Researcher: The target is the PTS EIIB type-1 domain-containing protein from the Terrabacteria group: MRDRALKFIEALGGIDNIEEIEGCITRLRGTVVDAGKVDLKKLKGLGIVGQPILMGKGIQIVVGTYAELIGTAINEIMRGK

The starting antibody Fv, with each chain numbered sequentially, is: VH: EVQLVESGGGLVKPGGSLKLSCTASGFTFSSYGMSWVRQTPEKRLEWVAFISKDGKIKYYPDTVKGRFTISRDNAENTLYLQMSSLKSEDTAIYYCARGSNGQLAYWGLGTTLTVSS VL: DIQMTQSPSSLSASLGGRVTITCKASQDIFKDLAWYQHKPGKGPRLLIHYASTLQPGIPSRFSGSGSGRDYSFSISNLEPEDVATYYCLQGMDDLSFGAGTKLELK

Predicted complex (target, then binder):
């Protein structure tokens, strides 16, 4: 899941653009600093269902069964920074 | 060992209500999300509810949304499914399962709901 | 809504034989596919997750493969205890199961 997590971080605008992120059930949910840095085309290429929801600074992405593992991996990478 | 025991099934008339329970043991119940899945008389398996480990997030398919409510009591290691406005299509064996999605590795033995006039 | 088309609906095979069951998704599910065994009076048993990964304690005569929309599940060296109904499950969005495959021995 670390490799998937790195790709999500890049698509979300890099580590510094992520305020919060958490995996729950099938979804990654969180907030970003600058919504303009989110690369929606790149997100859609990462194995998601439908369109990412981006409302203001809030984001929700359907990623399937492993959402919690991906969210944990993202947070582990962010902590190591 | 992980054990999940469902109870509360029975015979109910259309429009009625029933509450199912699932008692968990052999693991830290408050650390896991929980699901209800049912098997219809036609032998189809259908997901019907999910609840997060702290109880704050709940999901339902459109077929039961507004009629079913999942809940949990982490102090009592018990998962619940409150069902209302029951239809004949809700007749099924109801299983509780630990987790979500493709990681439903532990299931109970099921409890049967029959909705019949 | 992701629909799973499972085939065949039933099959009959000899002890020691091999069977293959398929599931096709209505869209790409990126290997987010599990296989379950279900016997009357018991809860479903998870055999395989992520298309091909065996659960701990599951015999290697069970196998899975596939990607994209197309997935396969096989049992080799069939034993009497393999009589059951088998289901695929996609986990990408609101869970949906295949319709099931009832396996019988000749």

Modeller: Every structure and outcome here is a prediction, with no affinity measurement behind it.

Researcher: The first variant combines heavy G33->S, I57->F and Q103->P with light F30->N. The starting design has no reliable pose to show what the old residues touch. What happens?

Modeller: The set is predicted to boost binding and becomes the baseline. Heavy S33 hydrogen-bonds to target E68, heavy F57 rests against target E22 and C24, and heavy P103 against target T65 and Y66. Light N30 finds no lasting partner. The heavy-chain contacts plausibly settle the pose, but no single mutation can be credited.

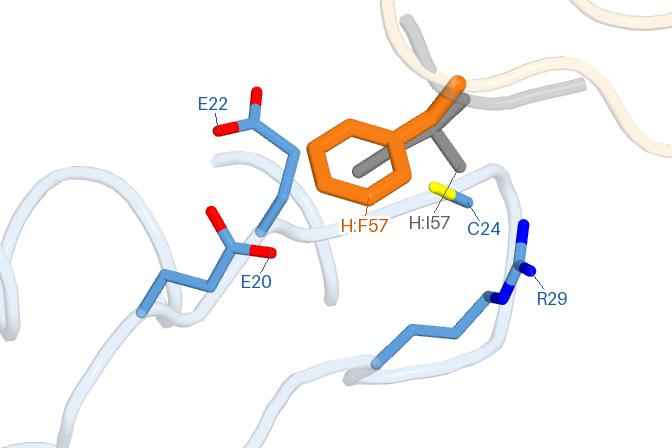
Heavy I57->F near target E20, E22, C24 and R29, with the old side chain overlaid in gray, the new one in orange and target residues in blue. In every panel, a dashed line is a polar contact in that particular model; the discussion ignores those that don't recur across predictions.

Researcher: Light Q27 grazes target V49, while light D93 forms a salt bridge with target R27 and touches V62. What about Q27->I with D93->N?

Modeller: Predicted binding is essentially unchanged, so the baseline stays. Light I27 makes no stable contact, and N93 keeps only target V62. Heavy K56 also loses its salt bridge to target E20. Neither bridge seems essential.

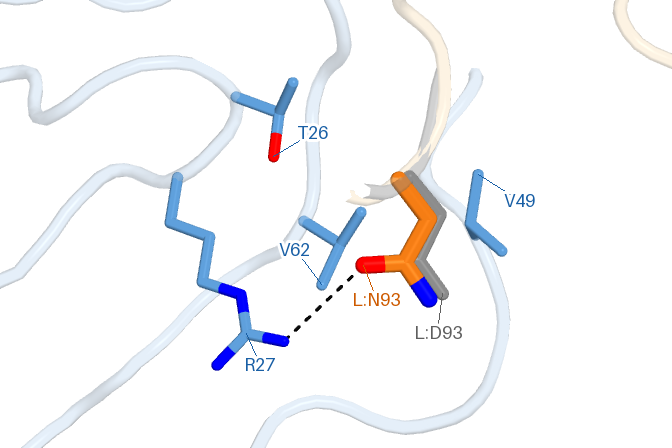
Light D93->N beside target T26, R27, V49 and V62.

Researcher: Heavy S35 brushes target I25, and the backbone of light G91 hydrogen-bonds to target T65. How do heavy S35->P and light G91->S fare together?

Modeller: They are predicted to diminish binding sharply and are dropped. No reliable pose remains. Proline may distort the heavy-chain strand, or serine may crowd a turn that suits glycine.

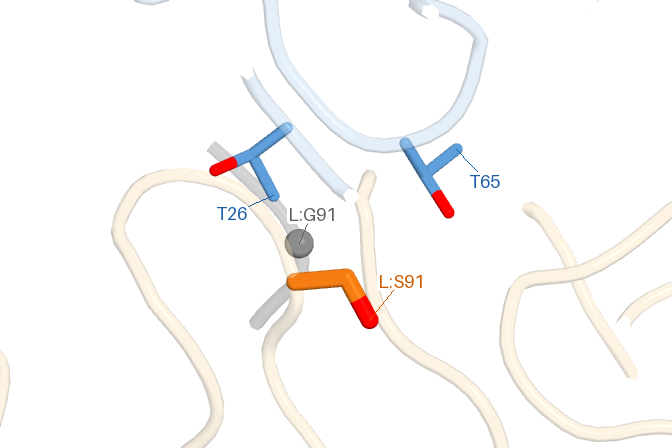
Light G91->S with target T26 and T65.

Researcher: Light D94 forms a salt bridge with target R27, and its backbone bonds to T26. What does D94->S do?

Modeller: It leaves predicted binding about level and is not kept. Serine retains the backbone bond but loses the bridge, while heavy Y59 moves its hydrogen bond from target R27 to R29. The charge here looks dispensable.

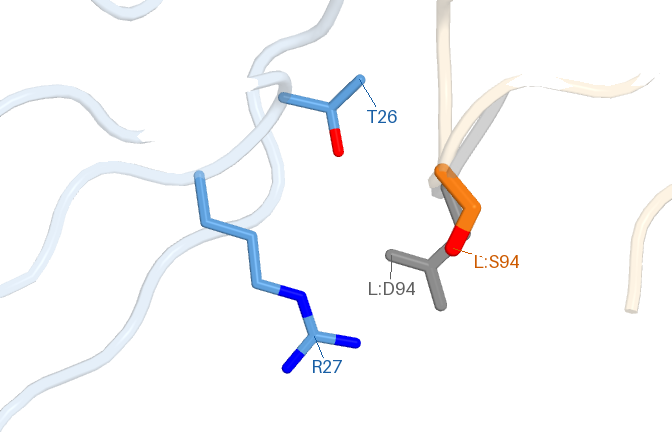
Light D94->S next to target T26 and R27.

Researcher: Heavy F50 lies against target C24, I25 and E68. What if it shrinks, with F50->V?

Modeller: That is predicted to boost binding, and it joins the baseline. Valine touches only target I25. Heavy S33 loses its bond to target E68, but light Y50 gains packing and a backbone hydrogen bond with target Y66. The smaller side chain may let the target seat better across both chains.

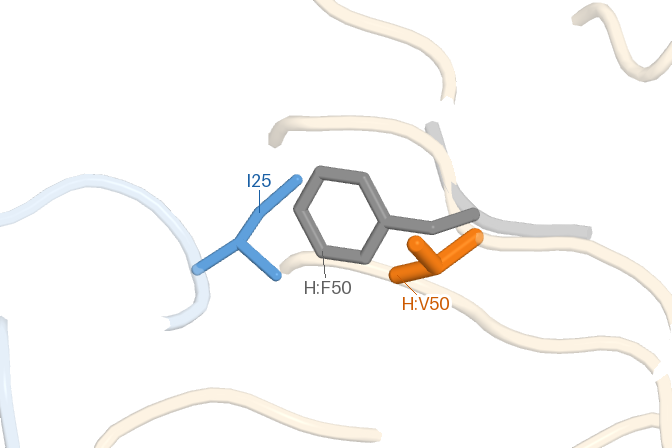
Heavy F50->V beside target I25, with the old binder overlaid on the new pose.

Researcher: Light H49, in the framework, hydrogen-bonds to target Y66, and light M92 nestles against target I48, V49 and V63. What about H49->F plus M92->T?

Modeller: The pair is predicted to diminish binding greatly, so both are set aside. Phenylalanine touches target Y66 but cannot make the hydrogen bond, and the short threonine only skims its neighbours. Either the lost bond or the lost hydrophobic reach could be responsible.

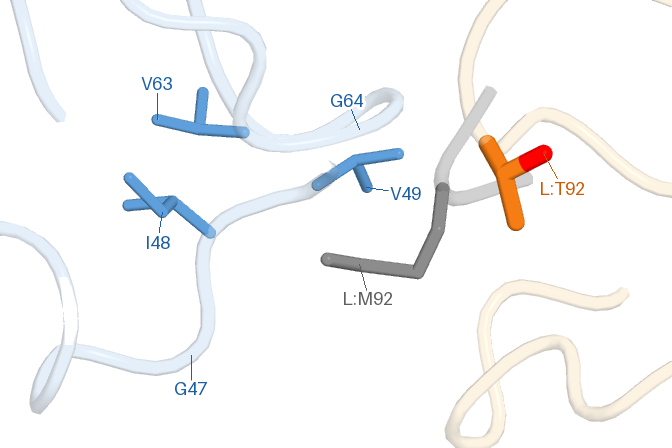
Light M92->T among target G47, I48, V49, V63 and G64.

Researcher: Heavy S33 now just brushes target I25, and heavy F57 contacts target C24 and R29. What if both revert, with S33->G and F57->I?

Modeller: Reverting is predicted to diminish binding heavily, so the baseline holds. Glycine grazes target E68, isoleucine still meets C24 and R29, and light Y50 loses its backbone bond to target Y66. At least one of these positions appears important, though the contacts hardly explain so large a drop.

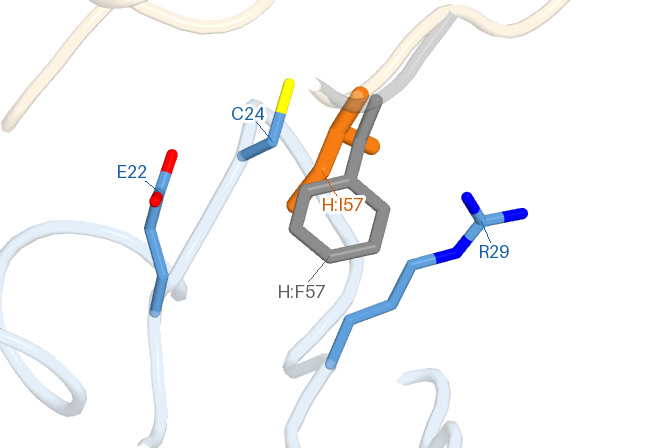
Heavy F57->I near target E22, C24 and R29, with the two binders overlaid.

Researcher: Heavy D54 has no stable contact. Heavy Y59 touches target I25 and R27 and hydrogen-bonds to R29. What comes of D54->S with Y59->D?

Modeller: Together they are predicted to boost binding, and both carry forward. The pose shifts: heavy S54 bonds to target E22 through backbone and side chain, heavy D59 forms a salt bridge with target R27, and heavy S33 bonds to target E68 again. Removing an acid near a glutamate and adding one near an arginine probably improves the charge match, though their shares cannot be separated.

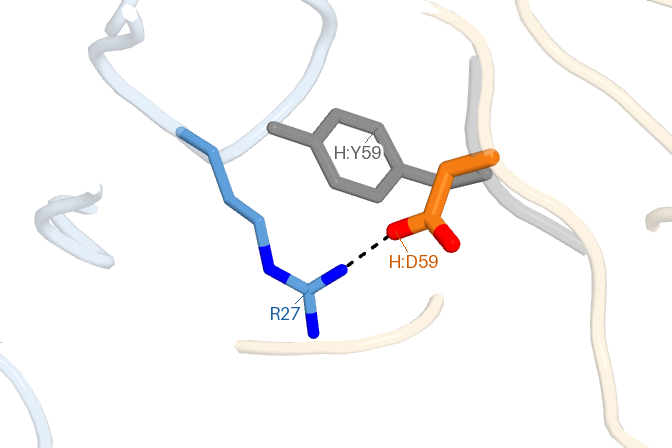
Heavy Y59->D beside target R27, with the old binder overlaid on the new pose.

Researcher: Light D32 sits against target T65 and hydrogen-bonds to its backbone and side chain. What does D32->N do?

Modeller: It is predicted to diminish binding steeply and is discarded. Asparagine keeps the same contacts, yet light G91 loses a bond to target T65, and heavy N101 and P103 pull away from target L69 and Y66, respectively. The charged carboxylate may be a better hydrogen-bond acceptor, holding the surrounding loops in register.

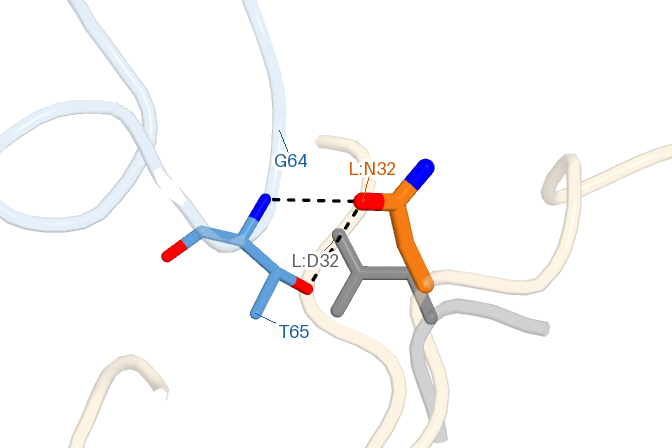
Light D32->N with target G64 and T65.

Researcher: Light Y50 leans on target Y66. How about Y50->V?

Modeller: This is predicted to diminish binding by a wide margin, so tyrosine stays. Valine still touches target Y66, and heavy S33 loses its backbone bond to target E68. A small branched side chain probably cannot replace the broad face of a ring.

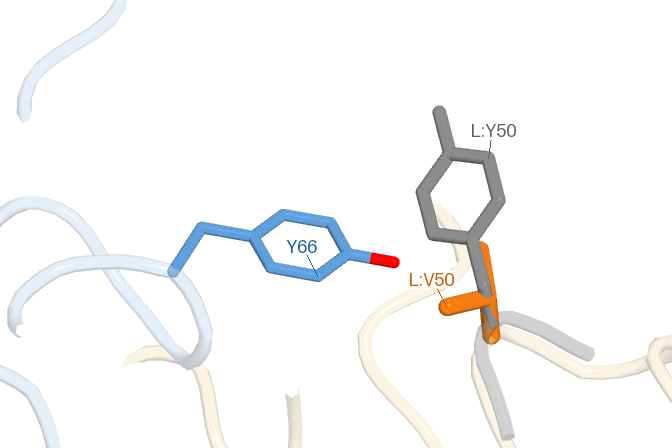
Light Y50->V next to target Y66.

Researcher: Light L95 presses against target I25. What happens with L95->V?

Modeller: It is predicted to diminish binding and is not adopted. Valine only skims target I25 and T26, and heavy P103 loses target Y66. Leucine's extra length seems necessary to close this hydrophobic contact.

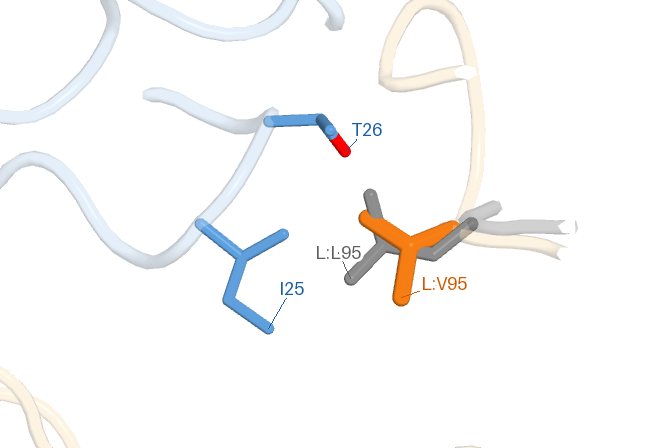
Light L95->V near target I25 and T26.

Researcher: Back at light D32, with its hydrogen bonds to target T65, what about D32->G?

Modeller: Glycine is predicted to diminish binding severely, so aspartate remains. The position loses all stable contact, and light G91 again loses a bond to target T65. A new salt bridge from heavy D59 to target R29 does not compensate. Both substitutions point to the carboxylate as an anchor.

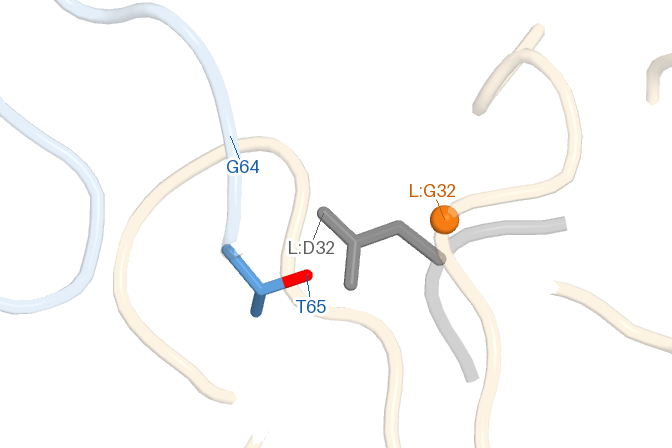
Light D32->G beside target G64 and T65.

Researcher: Heavy F57 now covers target E22, R29 and G30, while light N30 has no lasting partner. What do heavy F57->Y and light N30->R give?

Modeller: They are predicted to boost binding and form the new baseline. Tyrosine keeps the ring's contacts and adds packing and a hydrogen bond with target E20. Arginine reaches the backbone of target G47 and I48. Each seems to add polar contacts without sacrificing existing ones.

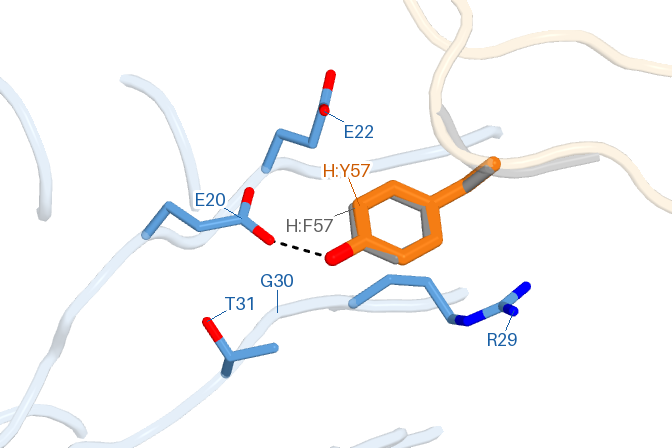
Heavy F57->Y among target E20, E22, R29, G30 and T31.

Researcher: Heavy P103 rests on target T65 and Y66, and light Y50 on Y66. What about heavy P103->I with light Y50->L?

Modeller: The combination is predicted to diminish binding, and neither is kept. Isoleucine makes no stable contact, leucine moves to target T65, and light H49 loses target Y66 as well. Stripping Y66 of these partners is the likely cost.

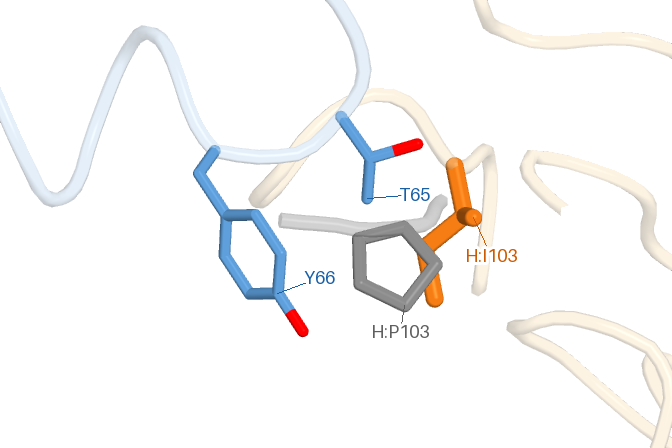
Heavy P103->I near target T65 and Y66.

Researcher: Light R30 hydrogen-bonds to the backbone of target G47 and I48. How does R30->Y fare?

Modeller: It is predicted to diminish binding, so arginine stays. Tyrosine finds no stable partner, and two heavy-chain backbone bonds disappear. Arginine's flexible reach and multiple donors probably suit these backbone carbonyls better than a stiff ring does.

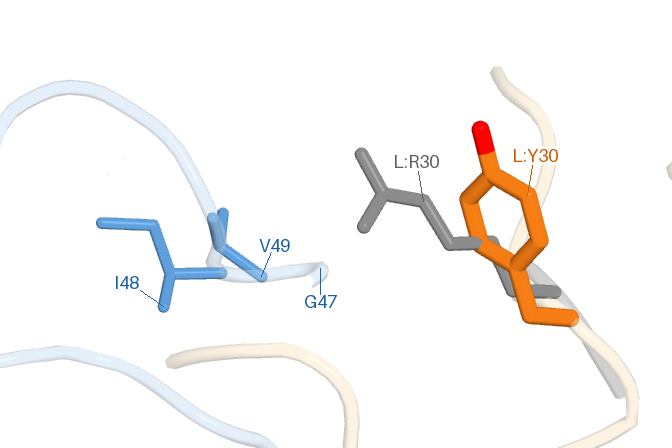
Light R30->Y with target G47, I48 and V49.

Researcher: Heavy S54 bonds to target E22, and light G91 to target T65. What follows from heavy S54->D with light G91->E?

Modeller: They are predicted to diminish binding drastically and are dropped. Light E91 still bonds to target T65, but heavy D54 puts a negative charge beside target E22, and heavy Y57 loses its bond to target E20. Repulsion is a likely contributor, although replacing the glycine may also hurt.

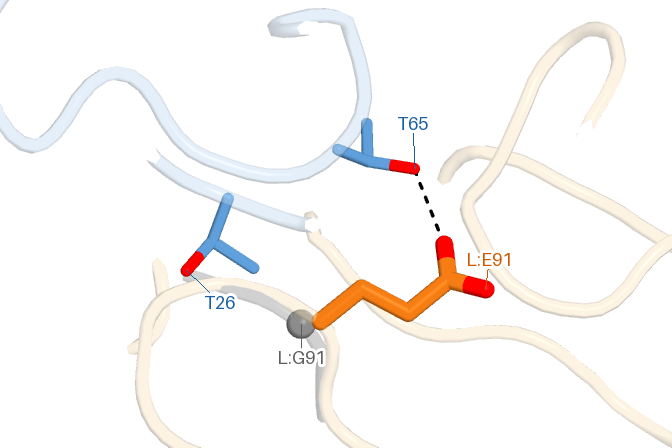
Light G91->E beside target T26 and T65.

Researcher: Heavy S52 hydrogen-bonds to target E22 and touches C24, while light L95 meets target I25. What about heavy S52->D with light L95->G?

Modeller: This variant is predicted to diminish binding strongly, and the baseline stands. The pose shifts, with heavy D52 against target C24 and I25 and no longer bonded to E22. Light G95 has no stable contact. An acid replacing a donor could be costly, as could losing the leucine, which fits the earlier valine result.

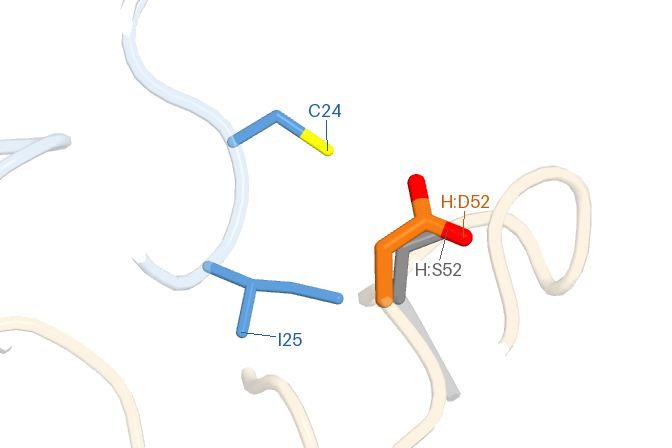
Heavy S52->D near target C24 and I25, with the old binder overlaid on the new pose.

Researcher: Heavy P103 contacts target T65 and Y66, and light D94 pairs with target R27. What do heavy P103->Q and light D94->N do?

Modeller: Predicted binding stays about the same, and they are not carried forward. Glutamine hydrogen-bonds to target T65 and asparagine to R27, while light H49 loses target Y66. The new bonds may offset the losses, so neither the proline nor this charge looks essential.

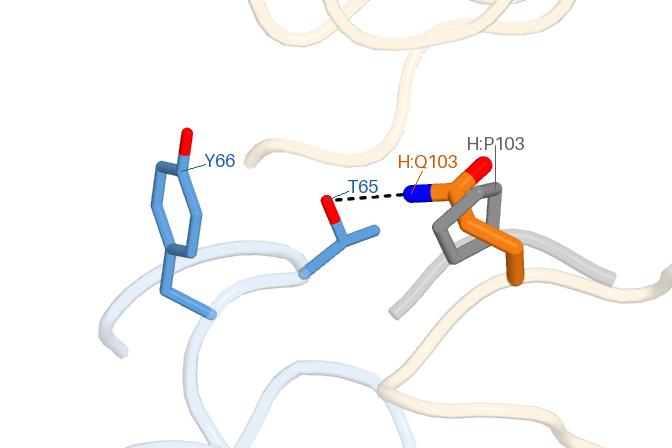
Heavy P103->Q with target T65 and Y66.

Researcher: Which design comes out best overall?

Modeller: The current baseline, which has a confidently modelled interface and is predicted to bind far better than the start. It carries heavy G33->S, F50->V, D54->S, I57->Y, Y59->D and Q103->P, plus light F30->R: VH: EVQLVESGGGLVKPGGSLKLSCTASGFTFSSYSMSWVRQTPEKRLEWVAVISKSGKYKDYPDTVKGRFTISRDNAENTLYLQMSSLKSEDTAIYYCARGSNGPLAYWGLGTTLTVSS VL: DIQMTQSPSSLSASLGGRVTITCKASQDIRKDLAWYQHKPGKGPRLLIHYASTLQPGIPSRFSGSGSGRDYSFSISNLEPEDVATYYCLQGMDDLSFGAGTKLELK

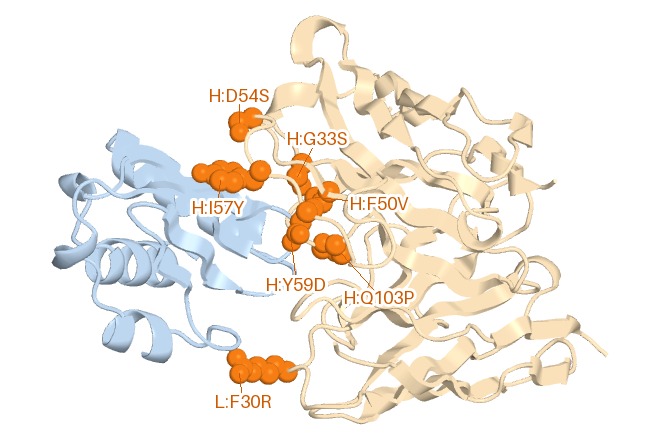
The whole final complex, with the target in pale blue, the binder in pale orange and side chains that differ from the start as orange spheres.

Researcher: So what does this target want from a binder?

Modeller: Around target T65 and Y66, the predictions favor an aspartate at light 32 and an aromatic ring at light 50, supported by light G91 and H49. Target I25 suits a compact valine at heavy 50 and the longer leucine at light 95, while light M92 covers target V49.

At the acidic target residues, the predictions favor neutral hydroxyls: heavy S52 and S54 for E22, Y57 for E20 and S33 for E68. Heavy D59 complements target R27, and light R30 reaches the backbone of target G47 and I48. The charges at light 93 and 94 each seem optional.

The predictions argue against acids facing target E22, phenylalanine at heavy 50, shorter side chains at light 50 or 95, and replacing light D32, even with asparagine.